Side-chain swaps in a nanobody against a Streptomyces tetratricopeptide repeat protein

The target was a tetratricopeptide repeat protein from Streptomyces, possibly a single domain of it: MFNLALLLAEMGRGEEAEGFYRRAVEAGHTGAMVNLGNLLAEMGRGEEAEGFYRRAVEAGHTSAMFNLGNLLAEMGRGEEAEGFYRRAVEAGHTGAMLNLGNLRQRTGRGEEAEGFYRRAVEAGHTDAMFHLALLLA

Starting nanobody, numbered sequentially along the chain: QVQLVESGGGLVQSGDSLRLSCTASGRTISDYDVGWYRQAPGKRRELVADIFPGGSTIYADSVKGRFTISRDNTKDTVYLQMNSLKPEDTAVYYCNAWSWRGGKGYWGKGTQVTVSS

Nothing was measured at the bench; all structures and effects on binding were computed predictions.

Step 1. The swap S56→G removed a small side chain in the nanobody's CDR2 that only grazed target M75. Predicted binding was essentially unchanged, and the starting design remained the reference, the best so far and the basis for the next swap. The glycine made no lasting contact, and the serine had apparently contributed little.

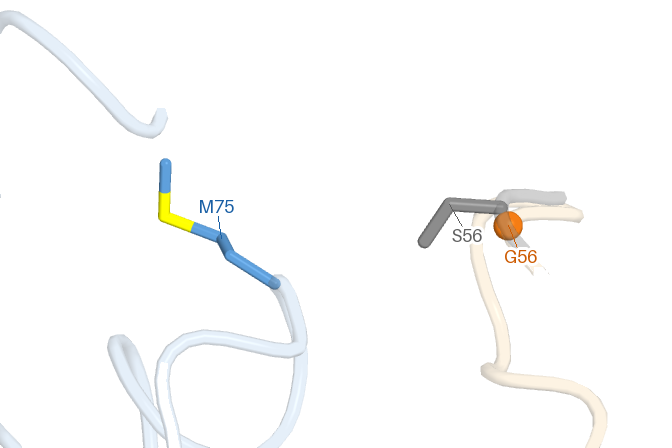
S56→G beside target M75, with the old side chain in gray, the new residue in orange and the target in blue. Only one of the repeated predictions is pictured each time, with dashes for its possible hydrogen bonds; the text counts only contacts that most of the models share.

Step 2. D33→E lengthened a CDR1 acid that formed a salt bridge with target R106. The variant underperformed in silico and was dropped. It could not be placed reliably on the target, so its contacts offered no explanation, but conserving the charge was evidently not enough.

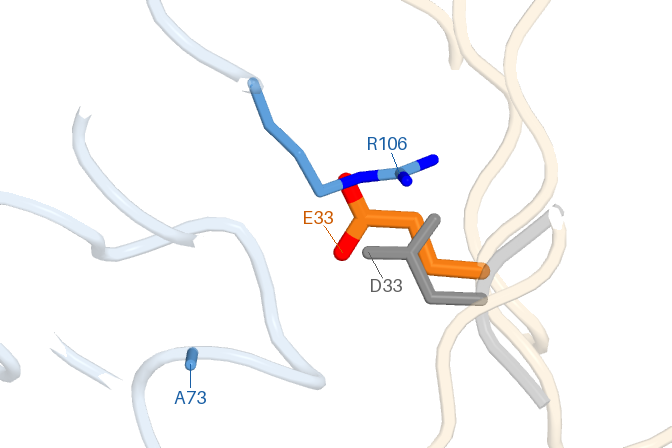
D33→E with target A73 and R106.

Step 3. W100→Q replaced a CDR3 tryptophan that lay against target N70, A73, E74, Y85, N99, N102, L103 and R106, its backbone hydrogen-bonded to N99. The design came out far behind in the prediction. No dependable binding geometry emerged; a flexible, polar glutamine probably could not replace a broad ring lodged among the target's helices.

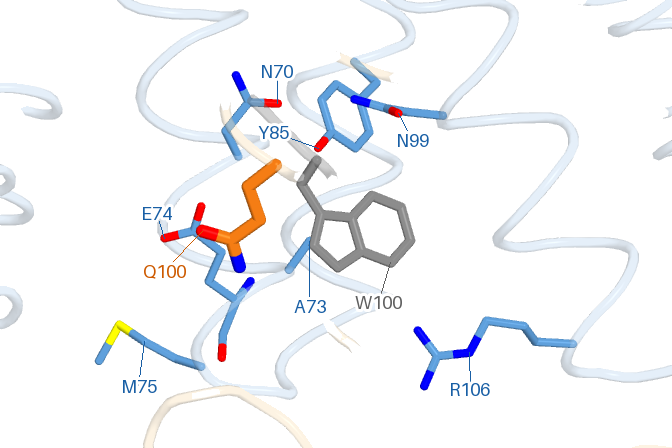
W100→Q, overlaid on the earlier design's pose, with target N70, A73, E74, Y85, N99 and R106.

Step 4. W100→Y put a different aromatic residue into the same pocket. This variant drew level with the reference in silico and was not adopted. Tyrosine retained target N70, A73, N99 and L103, kept the backbone bond and added a hydrogen bond to target N102. A smaller ring seemed sufficient for the core of the site.

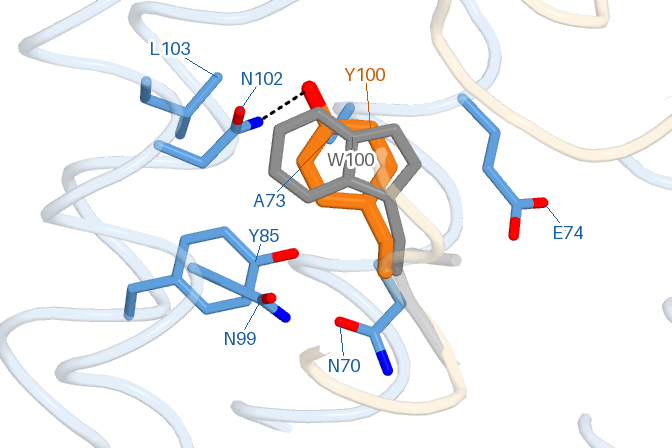
W100→Y among target N70, A73, N99, N102 and L103.

Step 5. G103→A added a methyl group where CDR3 only brushed target L98 and N99. The modelled interface improved, and the variant became the reference. The alanine rested against target G95 and L98, while framework R45 gained contact with target L134. The methyl probably filled a small nonpolar gap and may also have stiffened the loop.

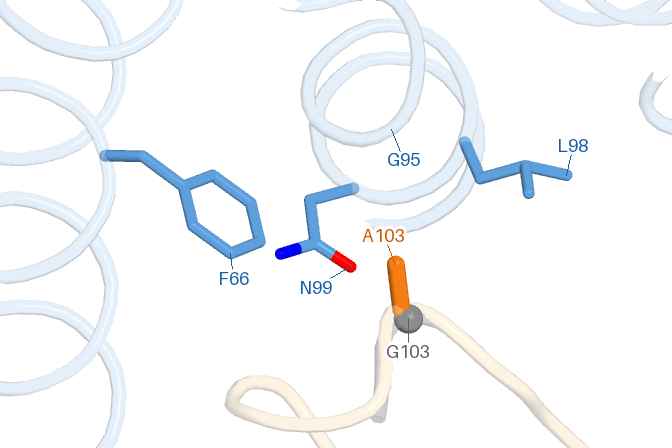
G103→A near target F66, G95, L98 and N99.

Step 6. D33→A/G54→F/S56→K altered CDR1 and CDR2 together. Beforehand, D33 paired with target R106, G54 skimmed target E74, and S56 had no persistent partner. The combination outperformed the reference in silico, and all three swaps were carried forward. A33 gave up the salt bridge, but F54 spread across target G44, G46, L71, E74 and M75, with a main-chain hydrogen bond to E74. K56 lay along target M75 and G76 and hydrogen-bonded to the G76 backbone. Newly buried surface plausibly outweighed the lost ion pair, although this step could not apportion the credit.

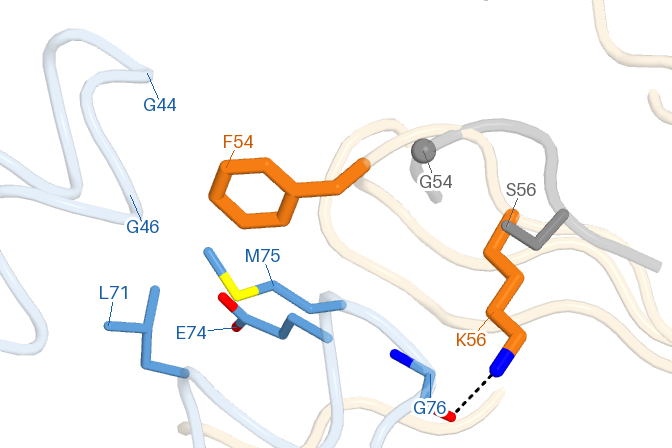
G54→F/S56→K with target G44, G46, L71, E74, M75 and G76.

Step 7. F54→S/K56→R/A103→G changed the ring over target L71, E74 and M75, the lysine at target G76, and the methyl on target L98. The result was a much poorer predicted binder. S54 hydrogen-bonded to the target backbone at E74 and M75, and R56 did so at G76, but L71 lost its partner and G103 scarcely reached L98. Binder W98 also lost its hydrogen bond to target N99. Reduced nonpolar contact was a likely cause, with no single swap isolated.

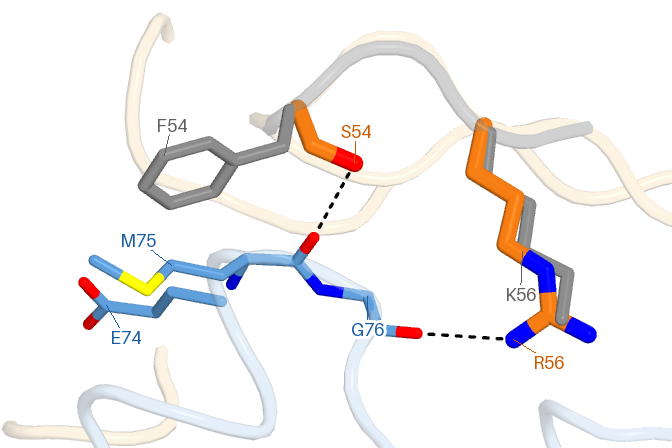
F54→S/K56→R by target E74, M75 and G76, with the old binder overlaid on the new pose.

Step 8. F52→Y added a hydroxyl to a CDR2 ring that leaned on target E74 and G76. The prediction hardly moved, so phenylalanine stayed. Tyrosine touched the same residues, and its hydroxyl appeared to find no useful partner.

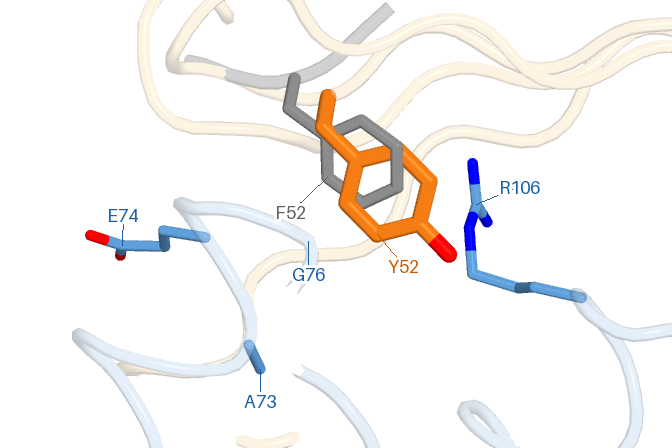
F52→Y beside target A73, E74, G76 and R106.

Step 9. F54→H exchanged only the ring that covered target G44, G46, L71, E74 and M75. The modelled interface deteriorated. Histidine reached just E74 and M75 and lacked the main-chain bond to E74. The patch around the target's leucine and methionine seemed to prefer a larger, less polar ring, which suggested that F54 had contributed to the gain in step 6.

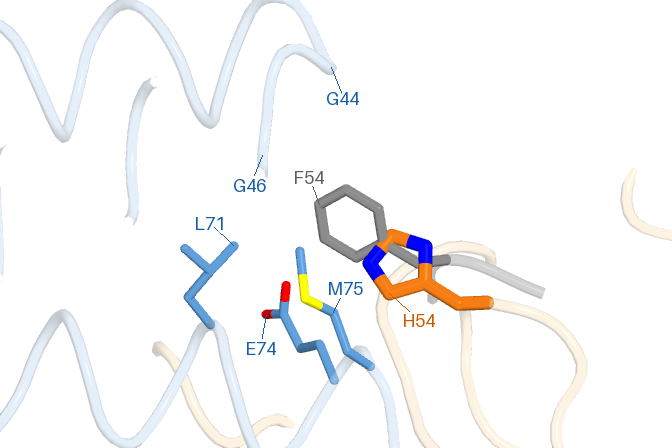
F54→H with target G44, G46, L71, E74 and M75.

Step 10. W100→F trimmed the ring that contacted target N70, A73, E74, N99, N102, L103 and R106. The variant came out ahead in the prediction and became the reference. Phenylalanine kept N70, A73, N99, L103 and the backbone bond to N99, releasing the rest. Contacts alone did not explain the gain. A compact ring without a polar group to bury may have suited the pocket, though tyrosine had been tried in an earlier background and was not directly comparable.

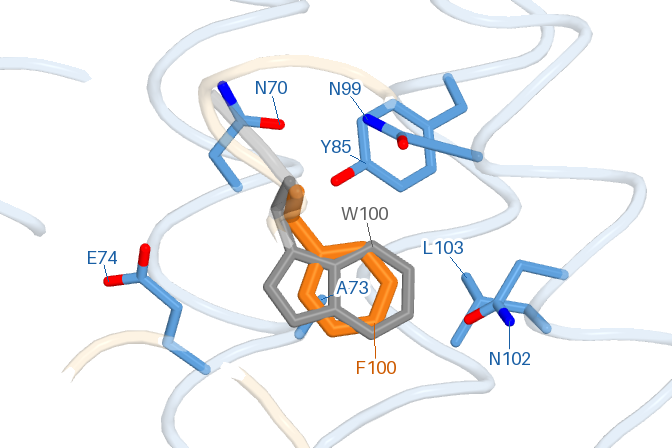
W100→F among target N70, A73, E74, N99, N102 and L103.

Step 11. W98→T/F100→L/G105→I reworked CDR3. W98 had lain against target L98, N102 and H131 and hydrogen-bonded to N99; F100 had occupied its pocket, and G105 had grazed target H131. The design underperformed severely in silico. T98 touched target N102 and hydrogen-bonded to R106, L100 kept its backbone bond but rested only on target A73 and E74, and I105 met H131. Framework W107 lost target F130. The new contacts probably could not offset the removal of both rings, although the effects were not separable.

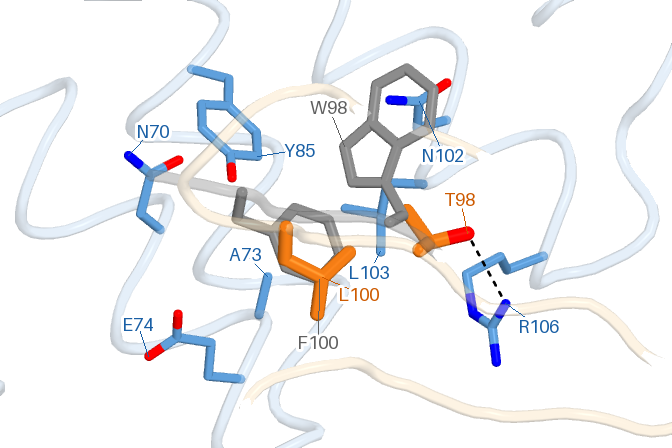
W98→T/F100→L with target N70, A73, E74, N102, L103 and R106.

Step 12. W98→S, made alone, removed the indole spanning target L98, N99, N102 and H131. It was predicted to impair binding greatly. Serine offered only a hydrogen bond to target R106, while binder A103 parted from target L98 and binder W107 from target F130. The tryptophan thus appeared to support neighbouring contacts as well as its own.

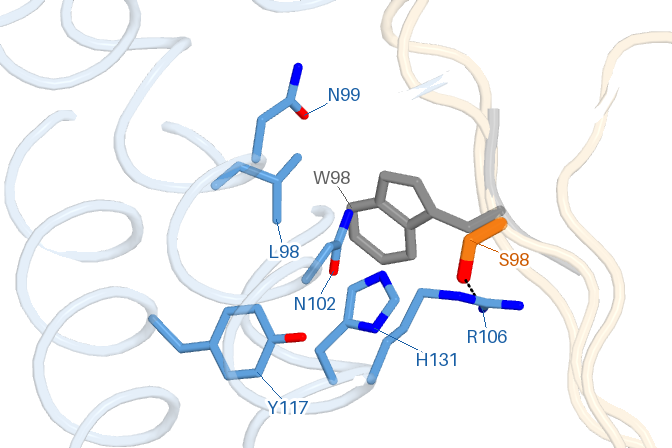
W98→S with target L98, N99, N102, R106 and H131.

Step 13. W98→L put an aliphatic side chain in place of the same indole. This variant was a poorer predicted binder than the reference. Leucine touched target N102 and R106 but missed target L98 and H131, and the hydrogen bond to N99 was gone. The penalty was smaller than with serine, suggesting that hydrophobic bulk supplied part of what tryptophan provided.

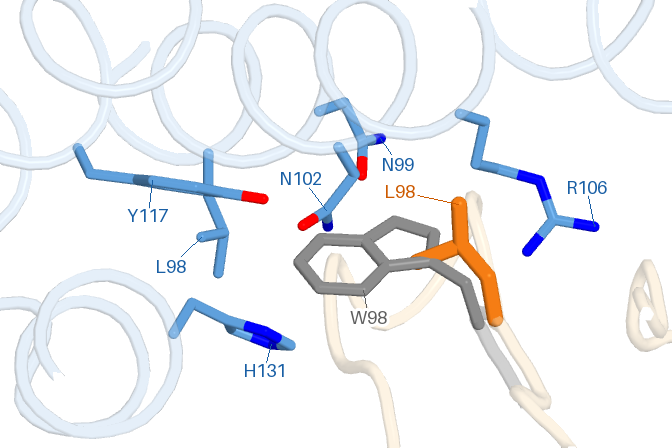
W98→L with target L98, N99, N102, R106 and H131.

Step 14. K56→L removed a lysine that touched target G76 and hydrogen-bonded to its backbone. The two designs were about even in silico, and lysine was retained. Leucine still touched G76 without the bond, so neither the charge nor that bond seemed important.

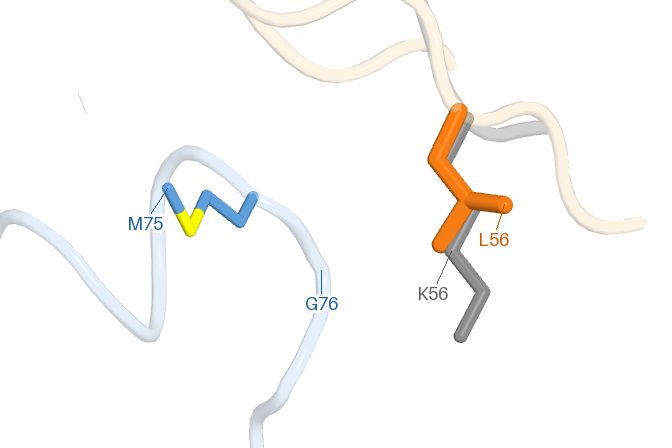
K56→L beside target M75 and G76.

Step 15. F100→I substituted a β-branched side chain for the ring seated against target N70, A73, N99 and L103. The modelled interface deteriorated sharply. Isoleucine kept the backbone bond and touched N70, A73 and E74, but no longer nestled against N99 or L103. Binder W98 shifted toward those residues and away from target L98 and H131. Hydrophobicity alone appeared insufficient; the pocket probably needed a flat ring.

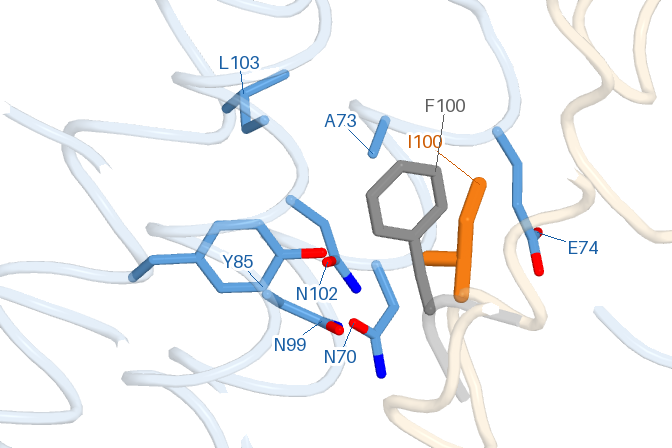
F100→I among target N70, A73, E74, N99 and L103.

Step 16. F54→T/W98→Q/F100→L replaced the rings that lay, respectively, on target L71 and M75, on target L98 and H131, and on target A73 and L103. The variant fell far behind in the prediction. Its position on the target was too uncertain for contacts to be read, but the outcome agreed with the sensitivity each site had shown alone.

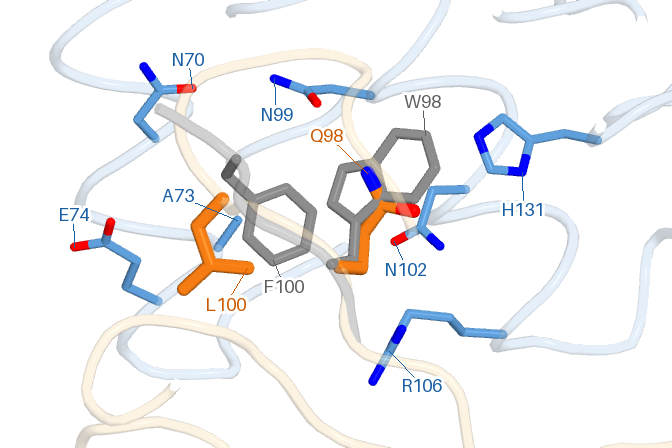
W98→Q/F100→L, overlaid on the earlier design's pose, with target N70, A73, E74, N99, N102, R106 and H131.

Step 17. G105→A added a methyl to a CDR3 position in faint contact with target H131. The swap was predicted to impair binding. Alanine merely brushed target F130 and H131, and binder R101 no longer pressed against target E74. The local contacts gave no clear reason; glycine may have allowed a loop shape that alanine disturbed.

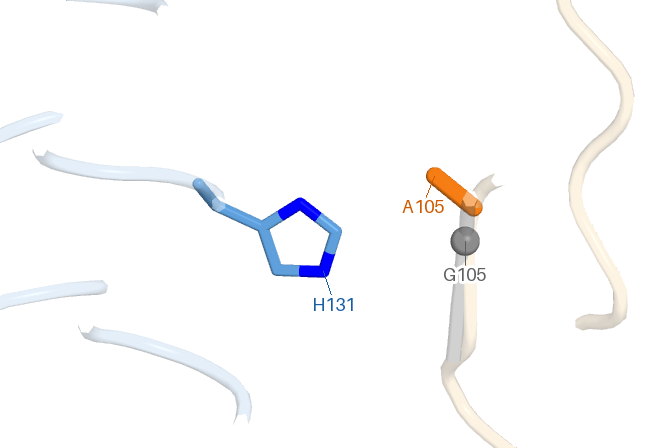
G105→A beside target H131.

Step 18. V34→Y/D50→E/P53→G changed a CDR1 valine that skimmed target R106, the CDR2 aspartate salt-bridged to that arginine, and a proline resting on target E74. The design underperformed by a wide margin in silico. Y34 still hardly reached R106, E50 preserved the salt bridge, and G53 formed a main-chain hydrogen bond with E74. These contacts did not account for the loss. Crowding within the nanobody or a looser CDR2 was possible, but no one swap could be blamed.

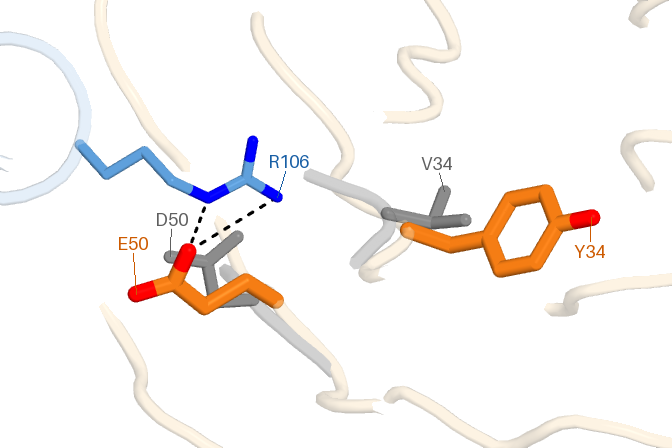
V34→Y/D50→E with target R106.

The best design overall was the reference from step 10, carrying D33→A/G54→F/S56→K/W100→F/G103→A. It was a far better predicted binder than the starting nanobody, although its interface was modelled with only moderate confidence.

Final nanobody: QVQLVESGGGLVQSGDSLRLSCTASGRTISDYAVGWYRQAPGKRRELVADIFPFGKTIYADSVKGRFTISRDNTKDTVYLQMNSLKPEDTAVYYCNAWSFRGAKGYWGKGTQVTVSS

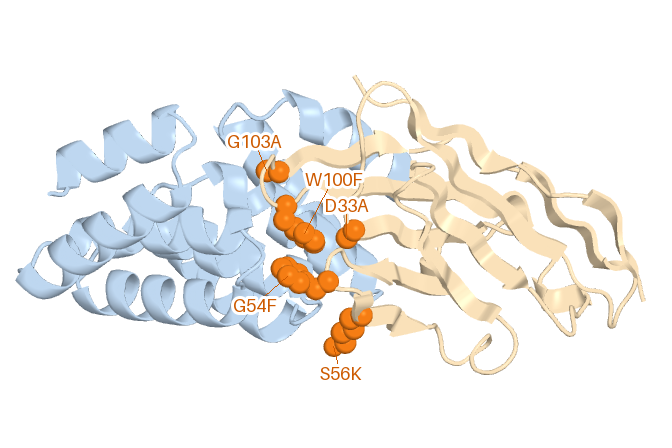
The whole final complex, with the target in pale blue, the binder in pale orange and side chains that differ from the start as orange spheres.

Against this target, the predictions favored aromatic side chains fitted to the helical surface, chiefly at binder positions 100, 98 and 54. Position 100 needed a ring against target N70, A73, N99 and L103, with phenylalanine preferred and tryptophan or tyrosine tolerated. Position 98 favored tryptophan, which reached target L98, N102 and H131 while hydrogen-bonding to N99. Position 54 favored phenylalanine over target L71, E74 and M75. At position 103, a methyl directed at target L98 also helped.

Around this core, binder D50 and R101 formed salt bridges with target R106 and E74, respectively, and binder W107 covered target F130 and L134, though none of these was tested alone. Binder position 56 was permissive, and position 52 accepted either phenylalanine or tyrosine.

The predictions disfavored the non-aromatic residues tried at binder positions 98 and 100, histidine at 54, glutamate at 33, alanine in place of glycine at 105, and the combined change at 34, 50 and 53. Designs that gave up a well-seated ring came out behind in silico even when they gained hydrogen bonds.